Designing an antibody Fv against a Paraburkholderia nickel-binding protein

A lone tryptophan, set on a strand near a helix rich in aspartate and glutamate, is the most distinctive residue of this site on a nickel-binding protein from Paraburkholderia. The binder is an antibody Fv. All structures and binding changes described here are computed predictions, not experimental observations.

Target sequence: MSYVVVERSFPTPQSDADLSVVEDRLAACSDLHGIVWKRSVVSIDRMHMICEYEAPDAETVRKVQREGSSVFDHIWSGDVIES

Starting design: VH: QVQLQESGPGLVKPSETLSLTCTVSGGPVLSLGYYLGWIRQPPGKGLEWIGSIYLSGRTVYNPSLKSRVTISVDTSKNQFSLKMNSMTAADTAVYYCARLLRKKIRRPGGDPGDNRSYWGQGTLVTVSS VL: QSALTQPPSVSGAPGQRVAISCTGSSAYIGRNYLLHWYQQLPRTAPKLLIYGSSNRPSGVPDRFSGSQSGTSASLVITGLQPEDEADYFCQSLRRSSSLSVFGTGTKVTVL

Predicted starting complex, target first:
């Protein structure tokens, strides 16, 4: 299992409903591939978002994002450092 | 403060369809971090989740009930509804609508004050000829 | 057979500690699930007591605490008070699919 980060930029500010659609579109495919959502951070202007997952690897997350027609800029794996 | 209220018939004949409506006041019917659900409780027994509807419009149903349940939302009226076909005596229960926590939301400057559930008072539905 | 099992009842004297378990297979509880606890006072609707296994909503006394290890979760009430006499339910919510199930329920009796 890896900790995977997805970076997203949107052409317009995203409402709560817009963000919910992205999440739900990904839900079934994520479940099938063993991807667990952990946390998301949305910028104050609603134009940028970081989503964090536990997943088999970053390529699995990339596949699911593409299958769900999700907007993303970068997808990468990393270690978690927290206080 | 968000409040929920169930409305609909208290008596349903066997084989007929139950229709219930939940009216939400004090806030939007759908919001991020929450989902809307229907839960029932037979007298003296436990809670059974019937199904849910999300801000995206997606519905999810209890597999044991899925074939006869439909949940919908009308955002213009700030309401959501339950339709359950083919009622039997085993469906006699108190039916609750609820706005339930799906995800923790945090904002700068501390924890949000609204990480709680909101339930209607419940409505008894009796299935009897 | 219920997907999430709780003891049917627990009891304690005022001031004592009681614990309520919530267990099931990995198909219903675990890392892919959020776990919540609800308190249902007599003849009332349930109220969220613990969310995400261990977090207390504002207004819930700190004598209520929750924990989870794998497919087993626990709600603990310390300093038991007469008003804690109620039914308690766990709920498991699949993070991705949002399928949900409630535990079998536990009646807490204050002696």
């Amino acid at each position: 299992m890896s900790y995977v980060v997805v970076e997203r930029s949107f052409p317009t500010p995203q409402s709560d409903a817009d963000l919910s659609v992205v999440e739900d579109r990904l839900a079934a495919c994520s479940d099938l591939h063993g991807i667990v959502w952990k946390r998301s951070v949305v910028s104050i202007d609603r134009m940028h978002m970081i989503c964090e997952y536990e997943a088999p690897d970053a390529e699995t997350v990339r596949k699911v994002q593409r299958e769900g027609s999700s907007v993303f800029d970068h997808i990468w794996s990393g270690d978690v450092i927290e206080s | 403060q968000v409040q929920l209220q169930e409305s609909g018939p208290g008596l349903v004949k066997p084989s007929e369809t139950l229709s219930l409506t939940c009216t939400v006041s004090g806030g939007p019917v759908l919001s991020l971090g929450y989902y809307l659900g229907w839960i029932r409780q037979p007298p003296g027994k436990g809670l059974e989740w019937i199904g849910s509807i999300y801000l995206s419009g997606r519905t999810v149903y209890n597999p044991s009930l899925k074939s006869r349940v439909t949940i919908s939302v009308d955002t213009s009226k700030n309401q959501f509804s339950l339709k359950m076909n083919s009622m039997t005596a085993a469906d006699t229960a108190v039916y609750y609508c609820a706005r339930l926590l799906r995800k923790k939301i945090r904002r700068p400057g501390g924890d949000p004050g609204d990480n709680r559930s909101y339930w209607g008072q419940g409505t008894l539905v009796t299935v009897s000829s | 057979q219920s997907a999430l099992t709780q003891p049917p009842s627990v009891s304690g004297a005022p001031g004592q500690r009681v614990a309520i378990s919530c267990t099931g297979s990995s198909a219903y509880i675990g890392r892919n699930y959020l776990l919540h606890w609800y308190q249902q006072l007599p003849r009332t609707a349930p109220k969220l007591l613990i969310y995400g296994s261990s977090n207390r909503p504002s207004g819930v006394p700190d004598r209520f605490s929750g924990s989870q290890s794998g497919t087993s979760a626990s709600l603990v009430i310390t300093g038991l008070q007469p008003e804690d006499e109620a039914d308690y339910f766990c709920q498991s919510l699949r993070r991705s699919s949002s399928l949900s199930v409630f535990g079998t329920g536990t009646k807490v009796t204050v002696l």

Numbering runs sequentially along each chain, without an antibody numbering scheme. Binder residues are marked VH or VL, and unmarked residues belong to the target. Each trial edits the running best, initially the starting design.

Trial 1. Once VH L32P/S56R and VL S97R are introduced, the predicted interaction weakens sharply. Beforehand, VH L32 rests on target D16, VL S97 has no steady partner, and VH S56 fits against S20 and V21, hydrogen bonding to S20 and D24. The variant has no reliable pose, so its contacts are unknown. Arginine may be too large for the serine's place on the helix, but no edit is isolated.

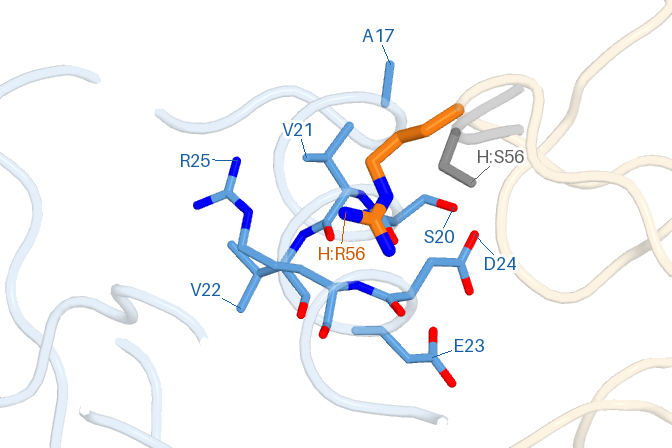
VH S56R is overlaid on the earlier pose near target S20, V21 and D24, with the old side chain gray, the new one orange and target residues blue. In every panel, a dashed line is a polar contact in that particular model; the text follows the consensus of the predictions, so the two can differ.

Trial 2. In the model, VH K103Y makes the binder stickier toward the target. The lysine in CDR-H3 lies against E23 and W37 and forms a salt bridge with E23. Tyrosine keeps both neighbors and replaces the bridge with a hydrogen bond. Its ring probably suits the tryptophan better, while its hydroxyl still serves the glutamate. The edit is carried forward.

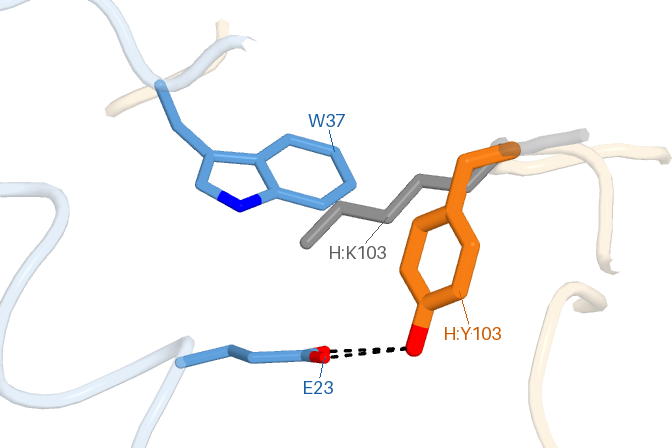
VH K103Y is shown with target E23 and W37.

Trial 3. The binder with VH Y103M is predicted to underperform the running best. Methionine still reaches W37 but gives up both the packing and the hydrogen bond with E23. A flexible, nonpolar chain appears to be a poor substitute for the ring.

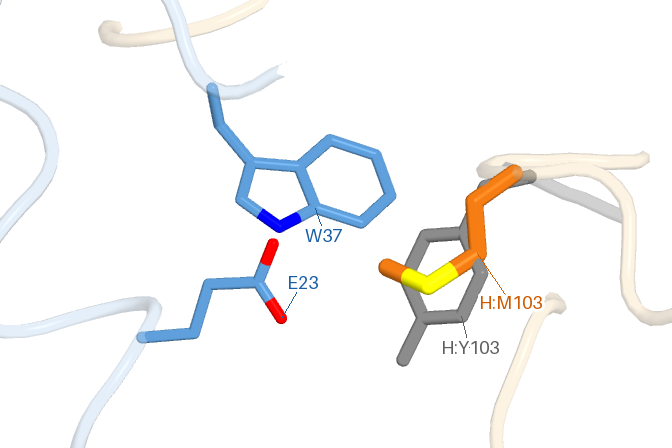
VH Y103M is shown with target E23 and W37.

Trial 4. Combining VH L32I/R102K with VL R94Y compromises predicted affinity. VH I32 touches D16 and L19 just as leucine does. VH K102 keeps the salt bridge to E23 but loses the one to D24, and VL Y94 merely leans on D31 where arginine pairs with its charge. Lost charge pairing is a plausible cause, though the edits cannot be separated.

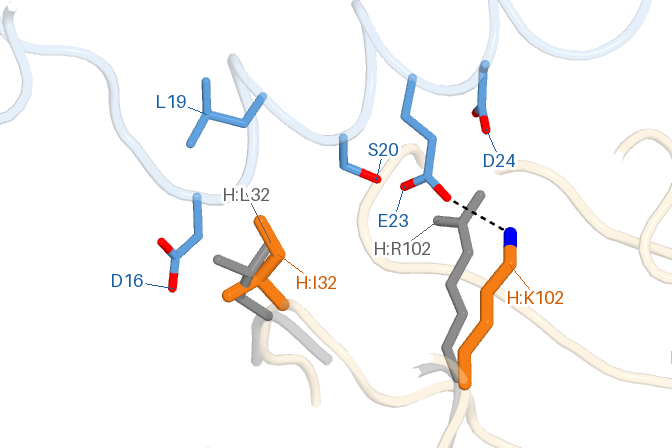
VH L32I/R102K is shown with target D16, L19, E23 and D24.

Trial 5. The model suggests that VL N32Q leaves affinity about where it was. This CDR-L1 residue trades a hydrogen bond to D31 for contact with V36, apparently an even exchange. The running best keeps asparagine.

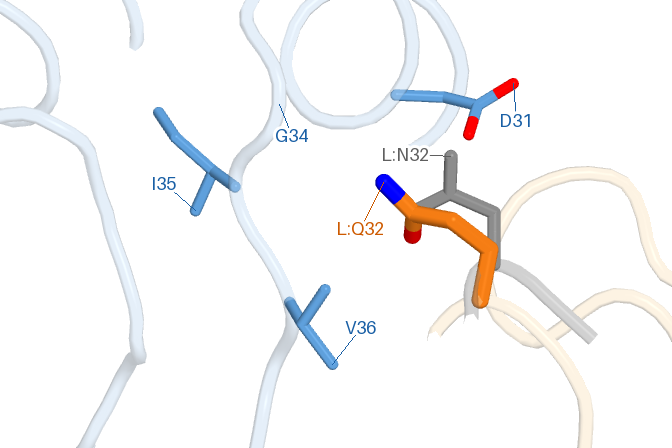
VL N32Q is shown with target D31, G34, I35 and V36.

Trial 6. In the computed complex, the variant with VH S56L and VL R31M/S96D binds far less favorably than the running best. No dependable pose emerges. The edits remove the VH S56 hydroxyl beside D24 and the VL R31 side chain, which pairs with E54, lies on V36 and bonds to the G34 backbone. They also put an acid where VL S96 hydrogen bonds to D31. Any of these could contribute.

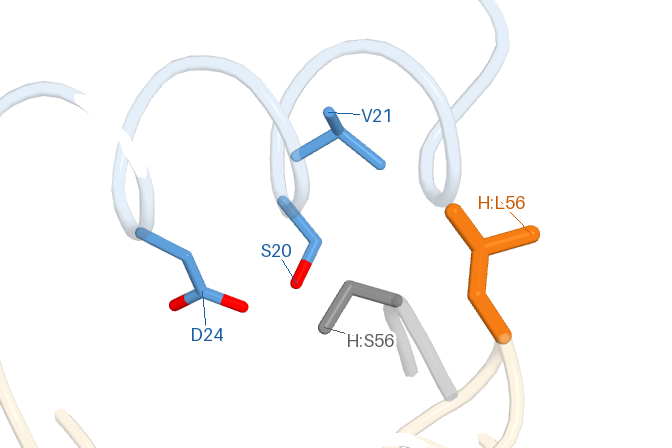
VH S56L is overlaid on the earlier pose beside target S20, V21 and D24.

Trial 7. Once VH L32Q/S56E is introduced, the modelled interaction weakens greatly. Again the binder cannot be placed with confidence. Glutamine replaces a leucine that rests on D16 and L19, and glutamate would bring bulk and negative charge next to D24. Every large loss so far enlarges VH S56, which suggests a tight space, although other edits always accompany it.

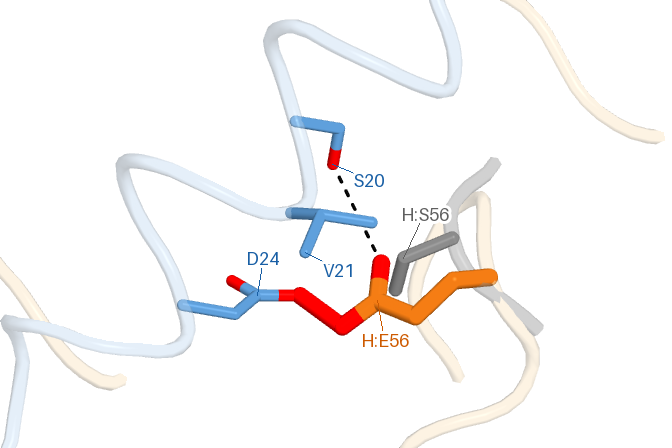
VH S56E is shown with target S20, V21 and D24.

Trial 8. The binder with VL S53N roughly matches the running best in predicted binding. Neither side chain at this CDR-L2 position engages the target steadily, and the edit is not kept.

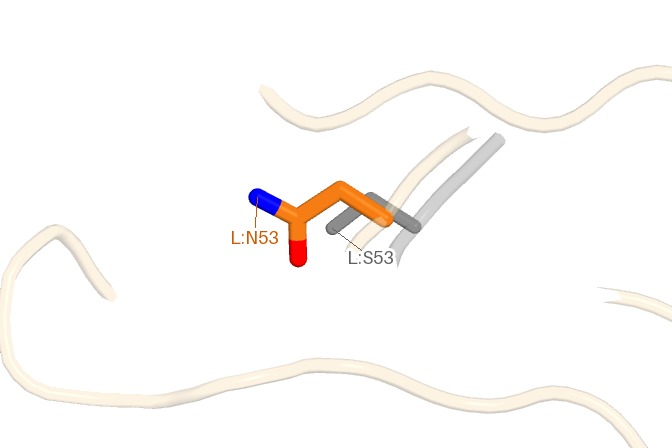
VL S53N is shown with no target residue near enough to draw.

Trial 9. The VL N32R edit has little effect on predicted affinity. Arginine loses the asparagine's hydrogen bond to D31 and only grazes D31, G34 and V36. Nearby, VL S96 loses its bond to D31 and VL R31 leaves V36, while VL R94 settles against D31 and VH S56 against D24. The added charge finds no salt bridge, and the edit is set aside.

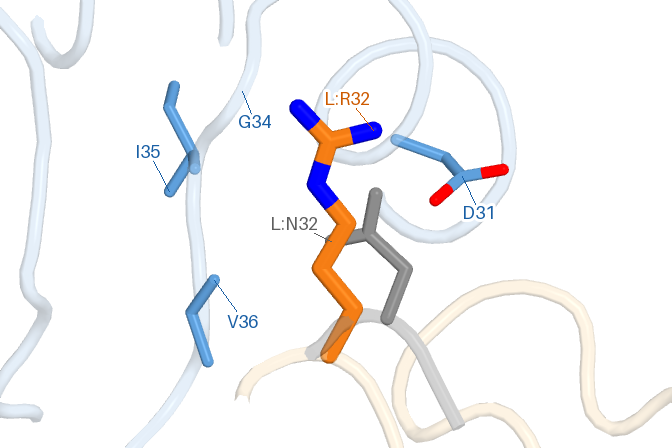
VL N32R is shown with target D31, G34, I35 and V36.

Trial 10. The model suggests that VH L32Y/Y103F leaves affinity essentially unchanged. VH F103 holds W37 but lets go of E23, while VH Y32 keeps D16 and L19 and adds packing and a hydrogen bond with E23. VH S56 loses its backbone hydrogen bond with S20. One tyrosine may be standing in for the other, and neither edit is retained.

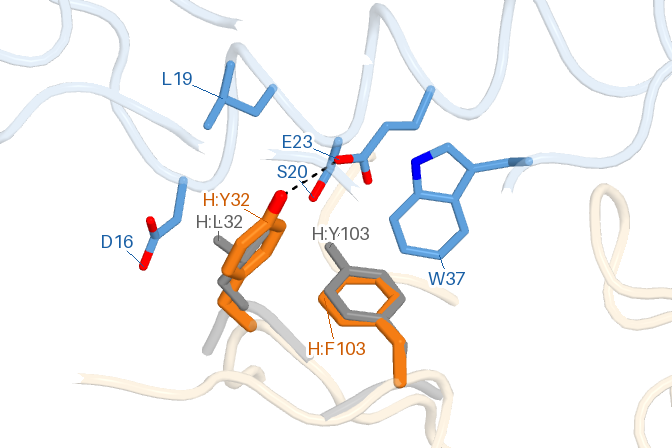
VH L32Y/Y103F is shown with target D16, L19, E23 and W37.

Trial 11. In the modelled complex, the VL N32Y variant binds about as favorably as the running best. The ring lies across D31, G34 and V36 in place of the hydrogen bond to D31. This position seems to tolerate quite different side chains, and the running best stands.

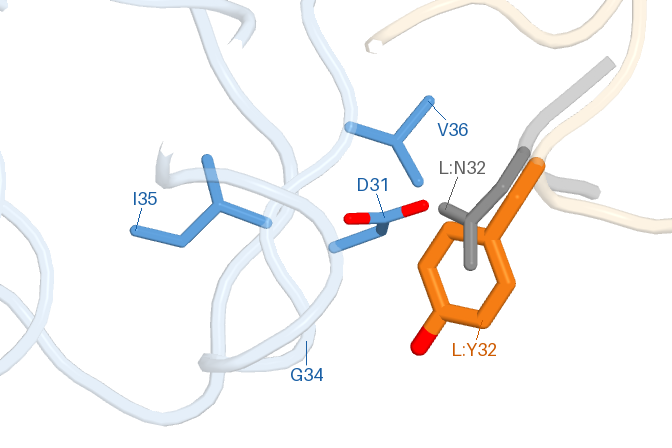
VL N32Y is shown with target D31, G34, I35 and V36.

Trial 12. Once VH R58I and VL R95D are introduced, the predicted interaction weakens. VH I58 still touches D24 but cannot form the arginine's salt bridge. VL D95 leaves V36 and only brushes W37, and VL S96 loses its packing against D31. Both edits make the binder more negative, which probably suits this acidic surface poorly.

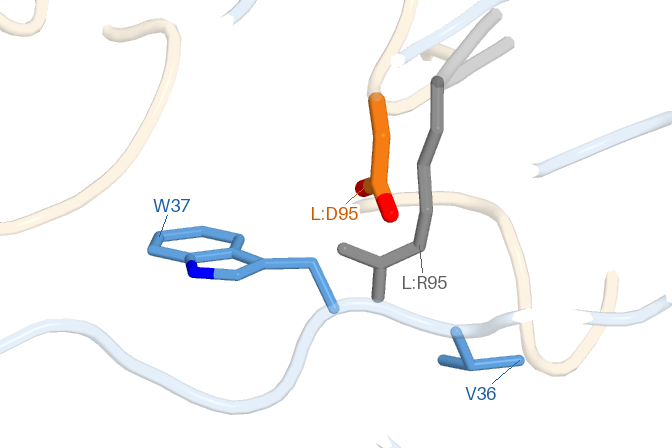
VL R95D is shown with target V36 and W37.

Trial 13. In the prediction, VH L55D renders the binder less sticky. The CDR-H2 leucine covers D16, A17 and S20, whereas aspartate contacts only S20, with a hydrogen bond. VH S56 also loses its hold on S20, and VH Y103 its hydrogen bond to E23. A carboxylate near the acidic helix may unsettle the surrounding interface.

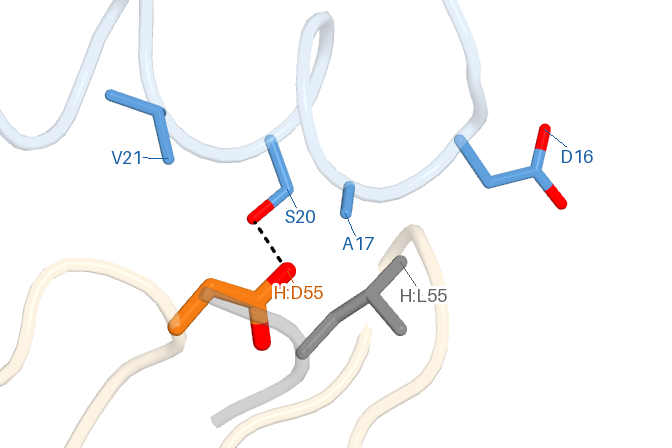
VH L55D is shown with target D16, A17, S20 and V21.

Trial 14. The binder with VH L55A/Y103W is expected to roughly match the running best. Alanine scarcely reaches the leucine's partners, and VH W103 lies against E23 and W37 without the hydrogen bond. VH L32 gains contact with S20 and a backbone hydrogen bond with D16, while VL R31 loses E54 and V36, and VL R95 loses V36. Unless the tryptophan compensates, this hints that aspartate at VH 55 costs more through charge than through lost bulk. Neither edit is kept.

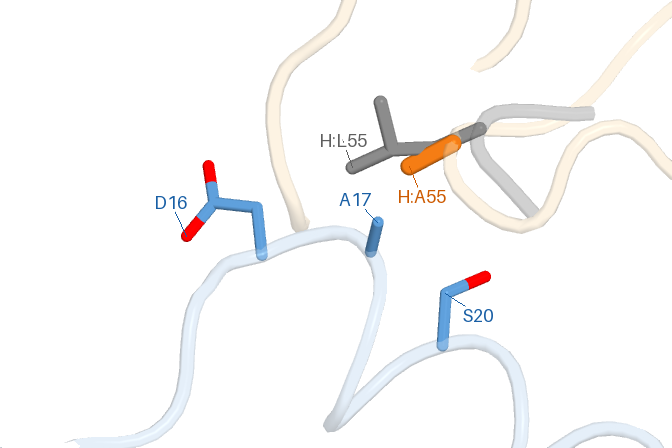
VH L55A is shown with target D16, A17 and S20.

Trial 15. Pairing VH L32K with VL R94K compromises computed affinity. VH K32 gains a salt bridge to D16, but loses L19 and approaches the positive R46. VL K94 preserves the salt bridge to D31. Repulsion and lost nonpolar contact may outweigh the new ion pair, though the VL edit could also contribute.

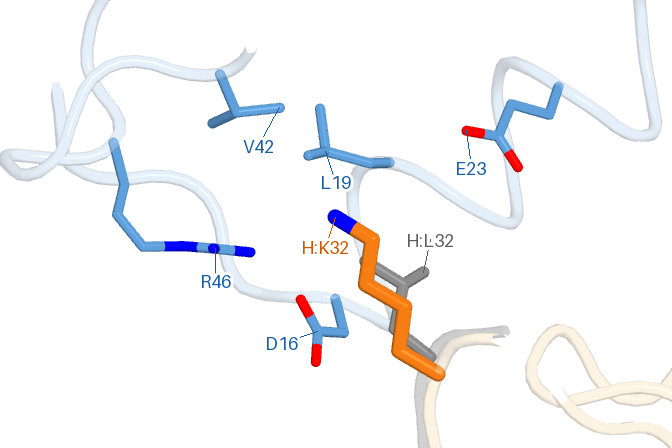
VH L32K is shown with target D16, L19 and R46.

Trial 16. The model suggests that VH R116N with VL N32Q/L34Y leaves affinity higher than before. VH 116 has no steady target contact in either form. VL Q32 gives up the hydrogen bond to D31 and skims D31, G34, I35 and V36, VL Y34 newly grazes W37, and VH L32 gains S20. These light contacts do not clearly explain the gain. VL N32Q alone is neutral in trial 5, which points to the other edits or the combination. All three are carried forward.

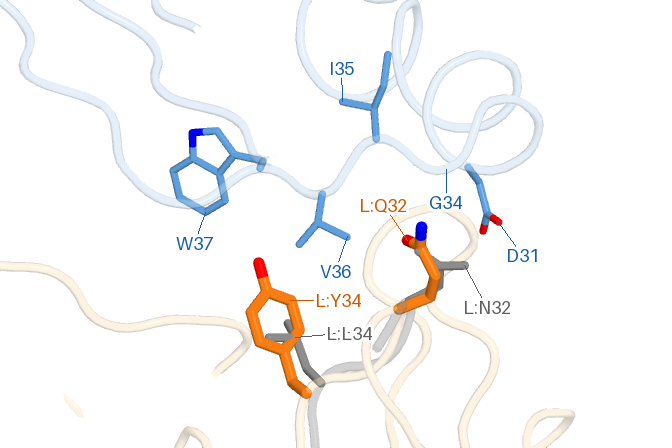
VL N32Q/L34Y is shown with target D31, G34, I35, V36 and W37.

Trial 17. In the computed complex, the VH Y35G/L36S variant binds more favorably than the running best. Neither CDR-H1 position touches the target steadily before or after, so contacts offer no explanation. Smaller residues might let the neighboring loops settle differently. Both edits are carried forward.

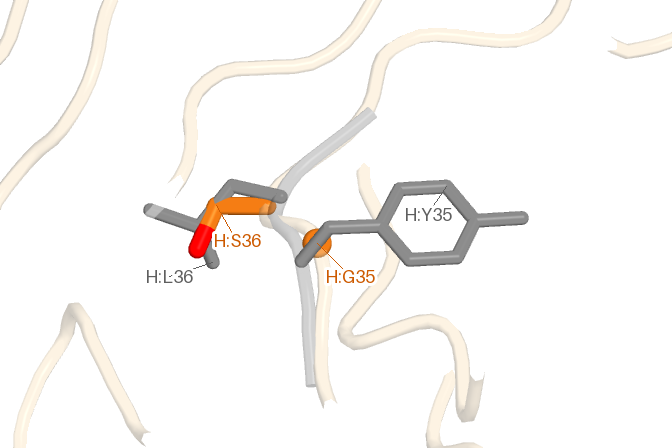
VH Y35G/L36S is shown with no target residue near enough to draw.

Trial 18. Once VH I105V is introduced, the predicted interaction persists much as it was. Neither isoleucine nor valine makes lasting target contact from this CDR-H3 position, and the edit is not kept.

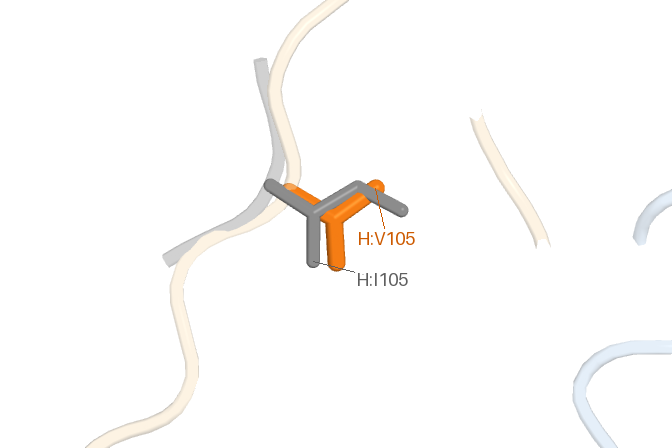
VH I105V is shown with no target residue near enough to draw.

The overall best is the design from trial 17, carrying VH Y35G/L36S/K103Y/R116N and VL N32Q/L34Y. It is predicted to bind far better than the starting design, and its interface is modelled with confidence.

Final design: VH: QVQLQESGPGLVKPSETLSLTCTVSGGPVLSLGYGSGWIRQPPGKGLEWIGSIYLSGRTVYNPSLKSRVTISVDTSKNQFSLKMNSMTAADTAVYYCARLLRYKIRRPGGDPGDNNSYWGQGTLVTVSS VL: QSALTQPPSVSGAPGQRVAISCTGSSAYIGRQYYLHWYQQLPRTAPKLLIYGSSNRPSGVPDRFSGSQSGTSASLVITGLQPEDEADYFCQSLRRSSSLSVFGTGTKVTVL

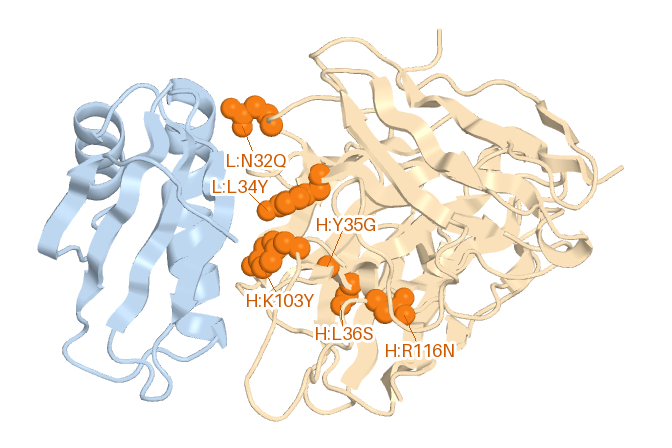
The whole final complex is shown with the target pale blue, the binder pale orange and the side chains that differ from the start as orange spheres.

The predictions favor an aromatic residue at VH 103 against target W37. Tyrosine, which also hydrogen bonds to E23, gives the only gain traced to a single edit, while phenylalanine and tryptophan are tolerated alongside other changes. Along the helix, the favored design places a small serine at VH 56 against S20, V21 and D24, with uncharged residues at VH 32 and VH 55 near D16.

Around this core, arginines meet the target's acids: VH R58 pairs with D24, VH R102 with E23, VH R107 with D16 (despite nearby R46), VL R31 with E54 and VL R94 with D31. VL S96 hydrogen bonds to D31, while VL R95 and VH P108 rest on V36 and I44, respectively. VL 32 is permissive, and positions with little or no target contact are worth exploring, since grouped edits there improve predicted binding.

The predictions argue against methionine at VH 103 and aspartate at VH 55. With less certainty, because the evidence comes from combined edits, they also discourage enlarging VH 56, placing lysine at VH 32, adding acids at VL 95 or VL 96, and removing the arginines that form salt bridges.